Fitting a nanobody to a PWI domain-containing protein

A methionine sits on a helix of the target, a PWI domain-containing protein from Rhabditida, offering its flexible, greasy side chain to a nanobody. Around it lies a hydrophobic patch bordered by acidic residues. All structures and outcomes here are computed predictions, plausible but never checked by measurement.

Target sequence: MQAMTAEERKKMIRDLIERIPTQKDDLFAYPIEWEFVDEDLVKSRVRPWVTKKIVEYIGEEEASLVDFVCDKVMAKSPPTKLLKDIAMVLDEEAEIFVVKMWRLLIYESESKRLGIPRSMGS

Starting nanobody: EVQLVESGGGLVRAGGSLRLSCAASLRSLFAIGVTIGWFRQDPGKEREFVAAIRTASGSTSYPDSVKGRFTISKDNARNAVYLQMNNLKPEDTAVYYCAVKPLTRRGRDEYAYWGQGTQVTVSS

Structure prediction before any mutation:
């Protein structure tokens, strides 16, 4: 990626976000480029987000659930299968959790594929 | 759809024993660590808590009415929870249900995802 201005980066990010499907069925059908969802991406982006959301939903940290979810992402689990796996654990929050996580996965994988810098020079 | 199945109920004389099983179709319940409980219900009454086990730690709890007579246990390999009922009394007659307490249900929050139940009848 060539040198990019902060304004160009912001526009690329906005354009990317606008392309992410809003309906669950379209979101779950999105053809994620899984080669960009590697161990570094999951560790640096997905796991912190999942940890925060699990605390939000259940009121405390639950390492076994975070590990389970991240392992399933690394295994490229279909979102509908992941939803079934955690439905009895997260109950009414399960669907919105998977939907929000899938939006994150699309954003992070596409941002990496497109070479969008994580920050402008720090 | 219901993913817990109770079995092992039946007719038994007072003083006898029965072992109930609660089979869970999802391995995730044992990998993550939820609470699975047994309840019983007489017609026209509220469900009564009977036993609970945390699937991760194996920690158990019982009300005084069954303490010492009933034992809840788990088998992670079979994704199952068991209720061993000894020294049964006619007042133990009820439909017995297993259920999951989701992690999002905290404190006094309710169990969800109930099985169909299994009848236990204790004759005098």
């Amino acid at each position: 990626m060539q040198a990019m201005t902060a304004e160009e980066r912001k526009k690329m990010i906005r354009d990317l976000i606008e392309r992410i499907p809003t309906q669950k069925d379209d979101l779950f059908a999105y053809p994620i480029e899984w080669e960009f969802v590697d161990e570094d991406l999951v560790k640096s982006r997905v796991r912190p987000w999942v940890t925060k959301k699990i605390v939000e939903y259940i009121g405390e940290e639950e390492a076994s659930l975070v590990d389970f979810v991240c392992d399933k992402v690394m295994a490229k689990s279909p979102p509908t299968k992941l939803l079934k796996d955690i439905a009895m654990v997260l109950d009414e929050e399960a669907e919105i959790f998977v939907v929000k996580m899938w939006r994150l996965l699309i954003y992070e994988s596409e941002s990496k594929r497109l070479g969008i810098p994580r920050s402008m020079g720090s | 759809e219901v993913q817990l199945v109770e079995s092992g109920g039946g007719l038994v004389r007072a003083g006898g024993s029965l072992r109930l099983s609660c089979a869970a179709s999802l391995r995730s319940l044992f990998a993550i660590g939820v609470t699975i409980g047994w309840f019983r219900q007489d017609p026209g009454k509220e469900r009564e808590f009977v036993a609970a086990i945390r699937t991760a730690s194996g920690s158990t709890s019982y009300p005084d009415s069954v303490k010492g007579r009933f034992t809840i246990s788990k088998d992670n390999a079979r994704n199952a929870v068991y209720l061993q009922m000894n020294n049964l009394k006619p007042e133990d007659t009820a439909v017995y249900y297993c259920a999951v307490k989701p992690l999002t249900r905290r404190g006094r929050d309710e169990y969800a995802y109930w099985g169909q139940g299994t009848q236990v009848t204790v004759s005098s």

Numbering is sequential along each chain, without an antibody scheme. The nanobody meets the patch around target Met88 mainly through its CDR1 and CDR3 loops. Every substitution is in the nanobody, and each mutant is built from and compared with the baseline, the best design so far.

What does S28T+A31D do in CDR1? Ser28 rests against target Phe68 and Asp85, hydrogen bonding to the latter's backbone, while Ala31 grazes target Ser64 and Phe68.

Result: The prediction is essentially unchanged, and the baseline stays. Thr28 repeats the serine's contacts, and Asp31 only brushes the target.

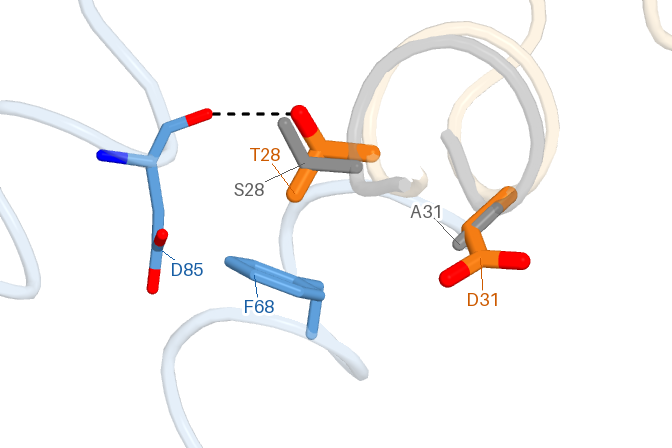
S28T+A31D beside target Phe68 and Asp85, with old side chains gray, new ones orange and target residues blue. Throughout, dashed lines are the polar contacts of just the one model drawn; the text counts only contacts that most of the models share.

How about larger side chains, with S28Y+Y113W? Ser28 lies by target Phe68 and Asp85. In CDR3, Tyr113 contacts target Met88 and Asp91 and hydrogen bonds to Asp91 and the Ala87 backbone.

Result: A large predicted loss. Tyr28 trades its backbone hydrogen bond for one to target Lys72, and Trp113 keeps target Met88 but loses Asp91 and the tyrosine's hydrogen bonds. Either ring may be too bulky.

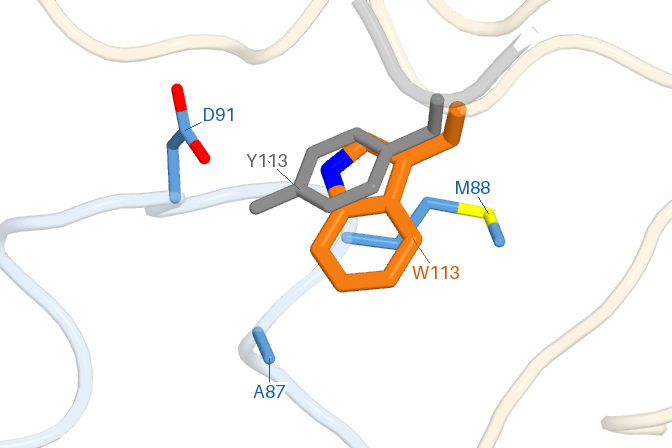
Y113W with target Ala87, Met88 and Asp91.

What follows from L26Q+T104L? Leu26 in CDR1 skims target Lys84, Asp85 and Met88. Thr104 in CDR3 nestles against target Tyr57 and Leu90, hydrogen bonding to the Leu90 backbone.

Result: The predicted loss is large, and the nanobody cannot be placed reliably. Replacing a small polar threonine with a bigger hydrophobe is a plausible cause, though L26Q may contribute.

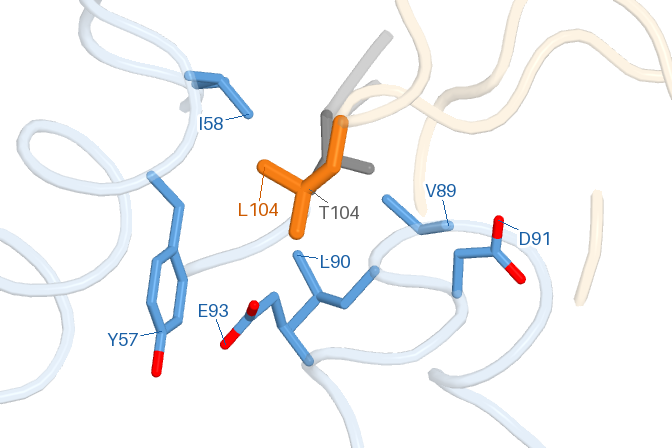
T104L among target Tyr57, Leu90 and their neighbors.

What if CDR3 takes R105H+G107R? Arg105 forms a salt bridge with target Asp91, and Gly107 has no lasting contact.

Result: A predicted gain, and this mutant becomes the baseline. His105 hydrogen bonds to target Asp91, while Arg107 lightly touches target Tyr57. The loop may prefer its positive charge in the new place, or benefit from losing a flexible glycine, but the substitutions' effects cannot be separated.

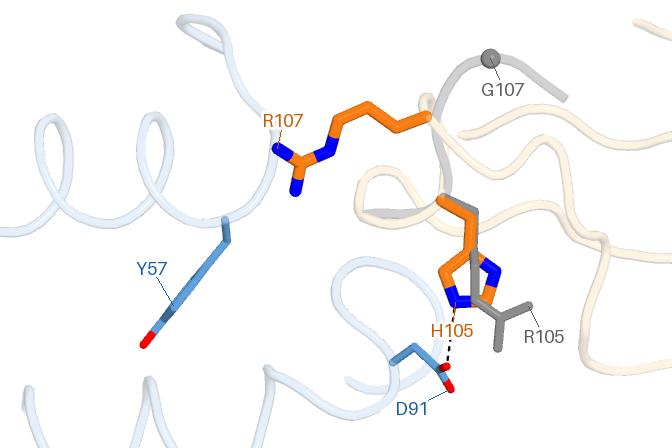
R105H+G107R with target Tyr57 and Asp91.

Can serine and threonine trade places, as in S28T+T104S? Ser28 bonds to the backbone of target Asp85, and Thr104 now contacts target Tyr57, Leu90 and Glu93.

Result: The swap brings a large predicted loss. Ser104 still bonds to the target backbone but leaves Tyr57 and Glu93. Thr28 loses target Asp85, and nanobody Arg106 loses a salt bridge to target Glu62. Since S28T was tolerated earlier, suspicion falls on the missing methyl group at 104.

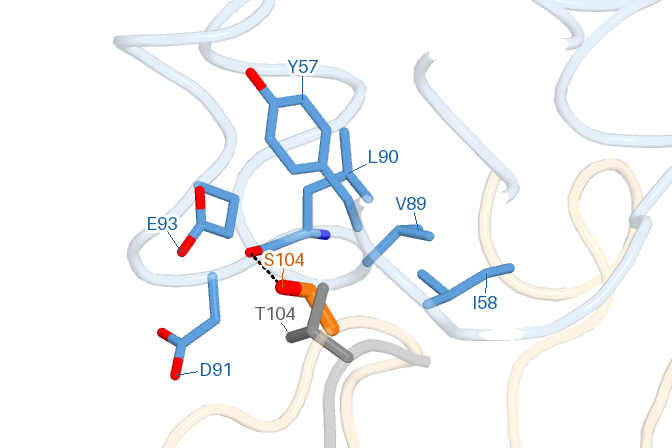
T104S near target Tyr57, Val89, Leu90 and Glu93.

What about I32V+L103I+T104V? Ile32 in CDR1 sits against target Leu65, Phe68 and Val89. Leu103 in CDR3 meets target Ile58, Glu62 and Val89, pairing backbones with the valine, and Thr104 bonds to target Leu90.

Result: A large loss is predicted, with no dependable binding geometry. These modest changes may together spoil a close fit, although there are no contacts to confirm it.

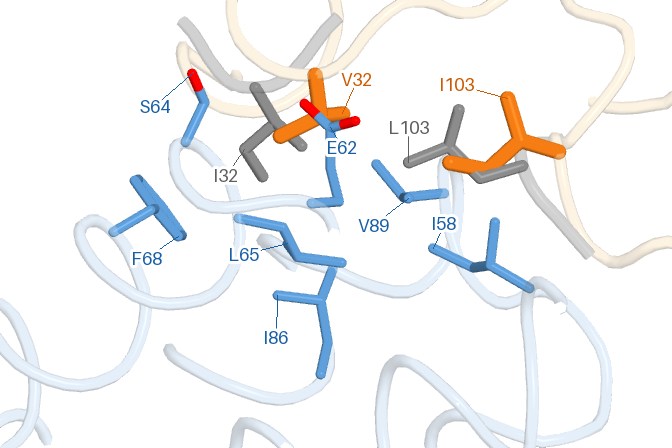
I32V+L103I with target Ile58, Leu65, Phe68 and Val89.

How does I32V+L103F fare, leaving Thr104 alone? Ile32 and Leu103 both press on target Val89 in the hydrophobic patch.

Result: Another large predicted loss, again without a trustworthy placement. This mutant shares I32V with the previous one, which hints that shortening Ile32 is costly, but both also alter Leu103.

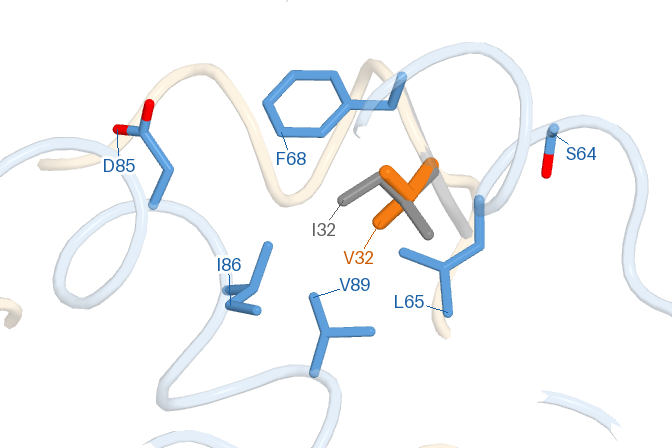
I32V facing target Leu65, Phe68, Ile86 and Val89.

What comes of A31E+S57D+K101R? Ala31 only grazes target Ser64 and Phe68, and neither Ser57 in CDR2 nor Lys101 in CDR3 touches the target steadily.

Result: A predicted gain carries all three into the baseline. Glu31 lies against target Phe68, perhaps helped by its longer side chain, and nanobody His105 settles against target Asp91, though some CDR3 packing on target Glu60 and Glu93 goes. Asp57 and Arg101 stay off the interface, so contacts cannot explain any part they play.

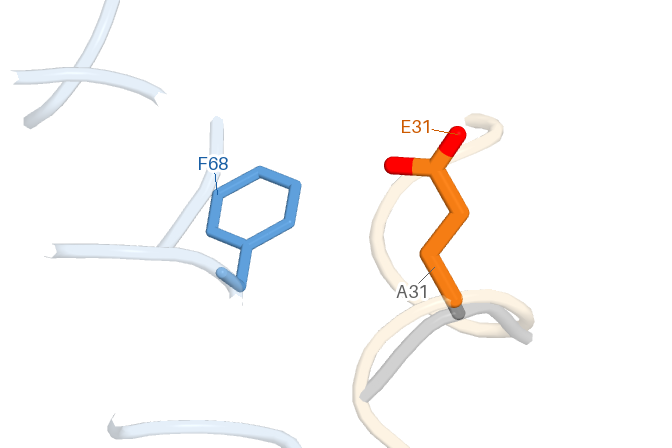
A31E beside target Phe68.

What happens with E31F+Y113L? Glu31 leans on target Phe68, while Tyr113 covers target Met88 and hydrogen bonds to Ala87 and Asp91.

Result: This pair gives a large predicted loss and an uncertain complex. Leucine may be a poor substitute for a flat ring at 113, or phenylalanine may crowd position 31.

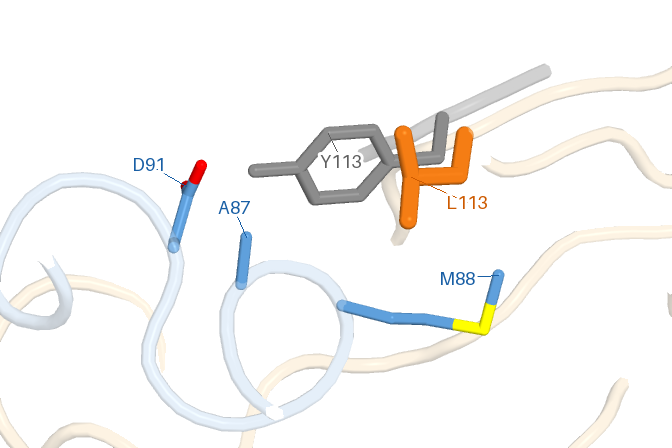
Y113L with target Ala87, Met88 and Asp91.

Where does L26E+V100I+H105Y lead? Leu26 brushes target Lys84 and Met88, Val100 in CDR3 touches that methionine, and His105 hydrogen bonds to target Asp91.

Result: To a large predicted loss. Ile100 and Tyr105 preserve the earlier contacts, and Glu26 gains a salt bridge to target Lys84 but also approaches target Asp85. Repulsion there may outweigh the bridge, though the other substitutions could share the blame.

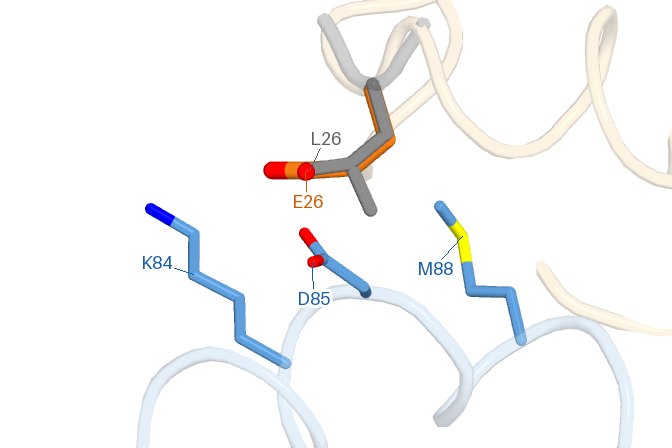
L26E near target Lys84, Asp85 and Met88.

How does the patch respond to I32Y+L103Y? Ile32 contacts target Leu65, Phe68 and Val89, and Leu103 contacts target Ile58, Glu62 and Val89.

Result: The mutant shows a large predicted loss. Both tyrosines reach the patch, and Tyr32 adds a bond to the target Asp85 backbone, but nanobody Thr104 loses its bond to target Leu90 and His105 its packing on target Asp91. The rings may nudge CDR3 out of position.

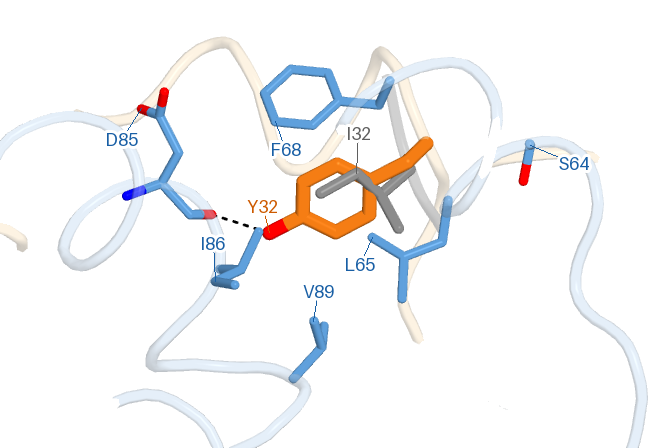
I32Y among target Ser64, Leu65, Phe68, Asp85 and Val89.

What if bulk is redistributed with L29W+Y113A? Leu29 in CDR1 and Tyr113 both lie against target Met88, and the tyrosine also bonds to target Ala87 and Asp91.

Result: There is a large predicted loss. Both new residues touch the methionine, but Ala113 loses the other partners, and nanobody Thr104 slips off target Tyr57. Extra bulk at 29 apparently cannot replace the ring at 113.

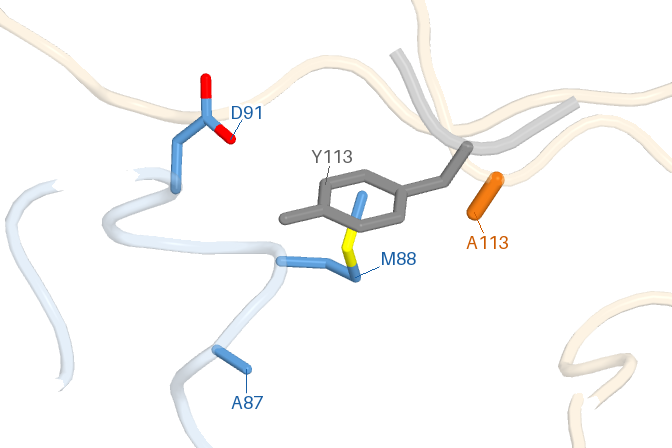
Y113A with target Ala87, Met88 and Asp91.

What does L29F+L103F+R106K do? Leu29 touches target Met88, Leu103 sits on the hydrophobic patch, and Arg106 in CDR3 forms salt bridges with target Glu60 and Glu62.

Result: It produces a large predicted loss. The phenylalanines retain the leucines' contacts, with Phe103 adding target Leu65, but Lys106 makes neither salt bridge. Arginine's broad charged group probably spans the glutamates better, although the rings may carry their own cost.

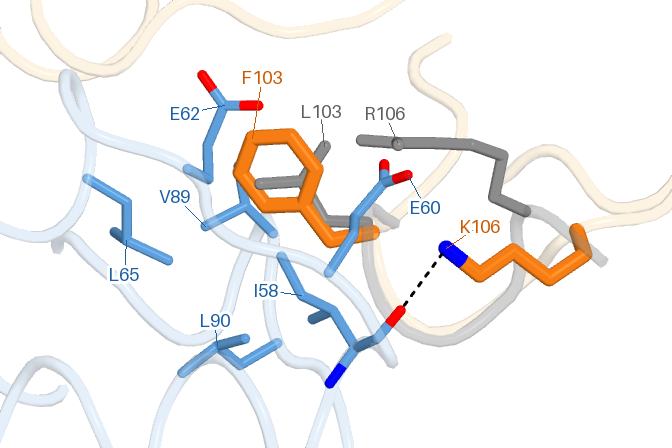
L103F+R106K with target Ile58, Glu60, Glu62, Leu65 and Val89.

And S28R+R106N+Y113Q? Ser28 bonds to target Asp85, Arg106 pairs with target Glu60 and Glu62, and Tyr113 lies over target Met88 and Asp91.

Result: A large predicted loss, with no reliable arrangement of the partners. Losing a compact residue, a charge pairing and a ring together may remove too much support.

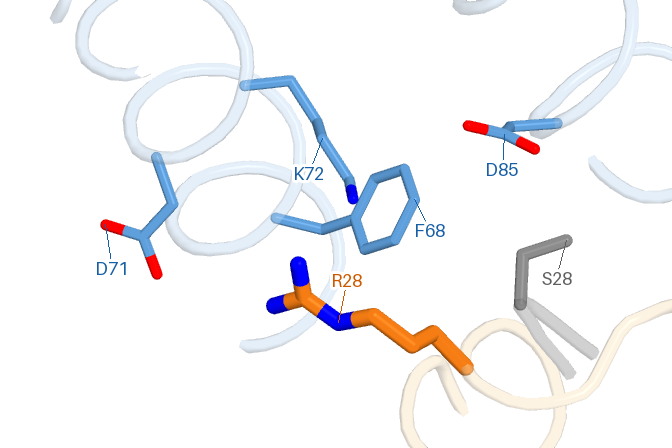
S28R, laid onto the earlier design's pose, near target Phe68, Asp71, Lys72 and Asp85.

What is the effect of R54G+Y113F? Arg54 in CDR2 has no persistent target contact. Tyr113 rests on target Met88 and Asp91, with hydrogen bonds to Ala87 and Asp91.

Result: A predicted gain makes this the baseline. Phe113 keeps the packing without the hydrogen bonds, suggesting that the ring matters more than its hydroxyl. Gly54 makes no steady contact, but an indirect contribution remains possible.

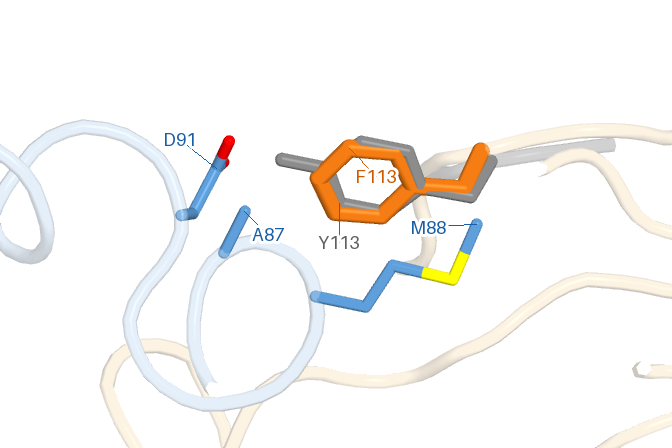
Y113F with target Ala87, Met88 and Asp91.

How does S28T+H105R compare? Ser28 contacts target Phe68 and Asp85, while His105 both touches and hydrogen bonds to target Asp91.

Result: A predicted loss, so the baseline stands. Thr28 keeps the serine's contacts, and Arg105 restores the original salt bridge but lacks the histidine's packing. Given the earlier tolerance of S28T, histidine seems the better fit here.

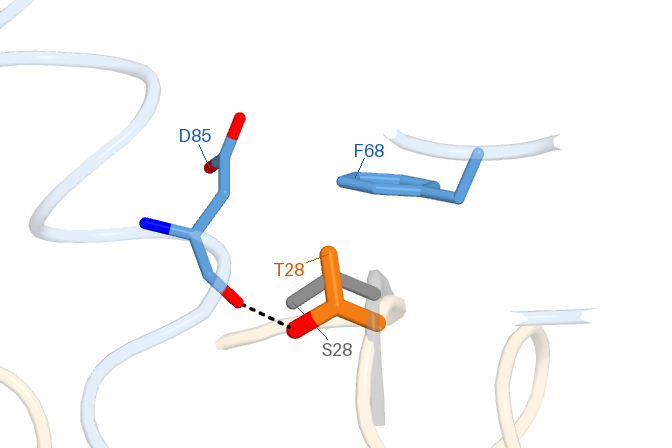
S28T beside target Phe68 and Asp85.

The best design overall is A31E+R54G+S57D+K101R+R105H+G107R+Y113F, a large predicted gain over the start, with a confidently modelled interface.

Final nanobody: EVQLVESGGGLVRAGGSLRLSCAASLRSLFEIGVTIGWFRQDPGKEREFVAAIGTADGSTSYPDSVKGRFTISKDNARNAVYLQMNNLKPEDTAVYYCAVRPLTHRRRDEYAFWGQGTQVTVSS

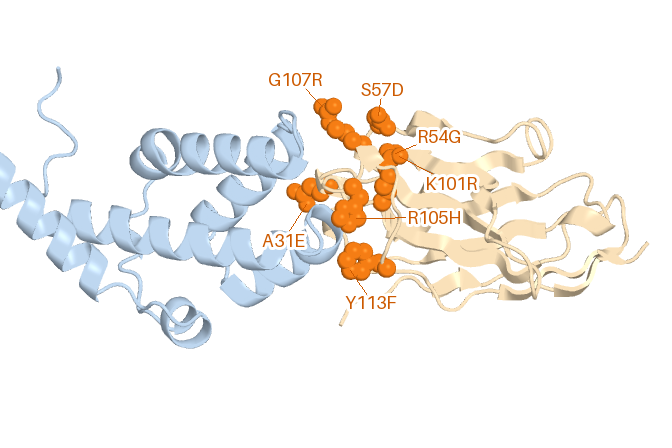
The final complex, with the target pale blue, the nanobody pale orange and side chains that differ from the start as orange spheres.

The predictions favor a binder that covers the target's hydrophobic patch with medium-sized aliphatic side chains: Ile32 and Leu103 around target Val89, and Leu29 on target Met88. They favor a six-membered aromatic ring at 113, where the hydroxyl appears dispensable. Small polar residues bond to the target backbone, with serine at 28 and threonine at 104.

At the rim, the preferred design sets His105 against target Asp91, Arg106 between target Glu60 and Glu62, Arg107 on the backbone of target Gly59, and Glu31 against target Phe68. Because substitutions came in groups, these preferences are inferences. On that basis, the predictions argue against enlarging position 28, reshaping 32, 103 or 104, giving up the arginine at 106 or the ring at 113, and placing an acid at 26 beside target Asp85.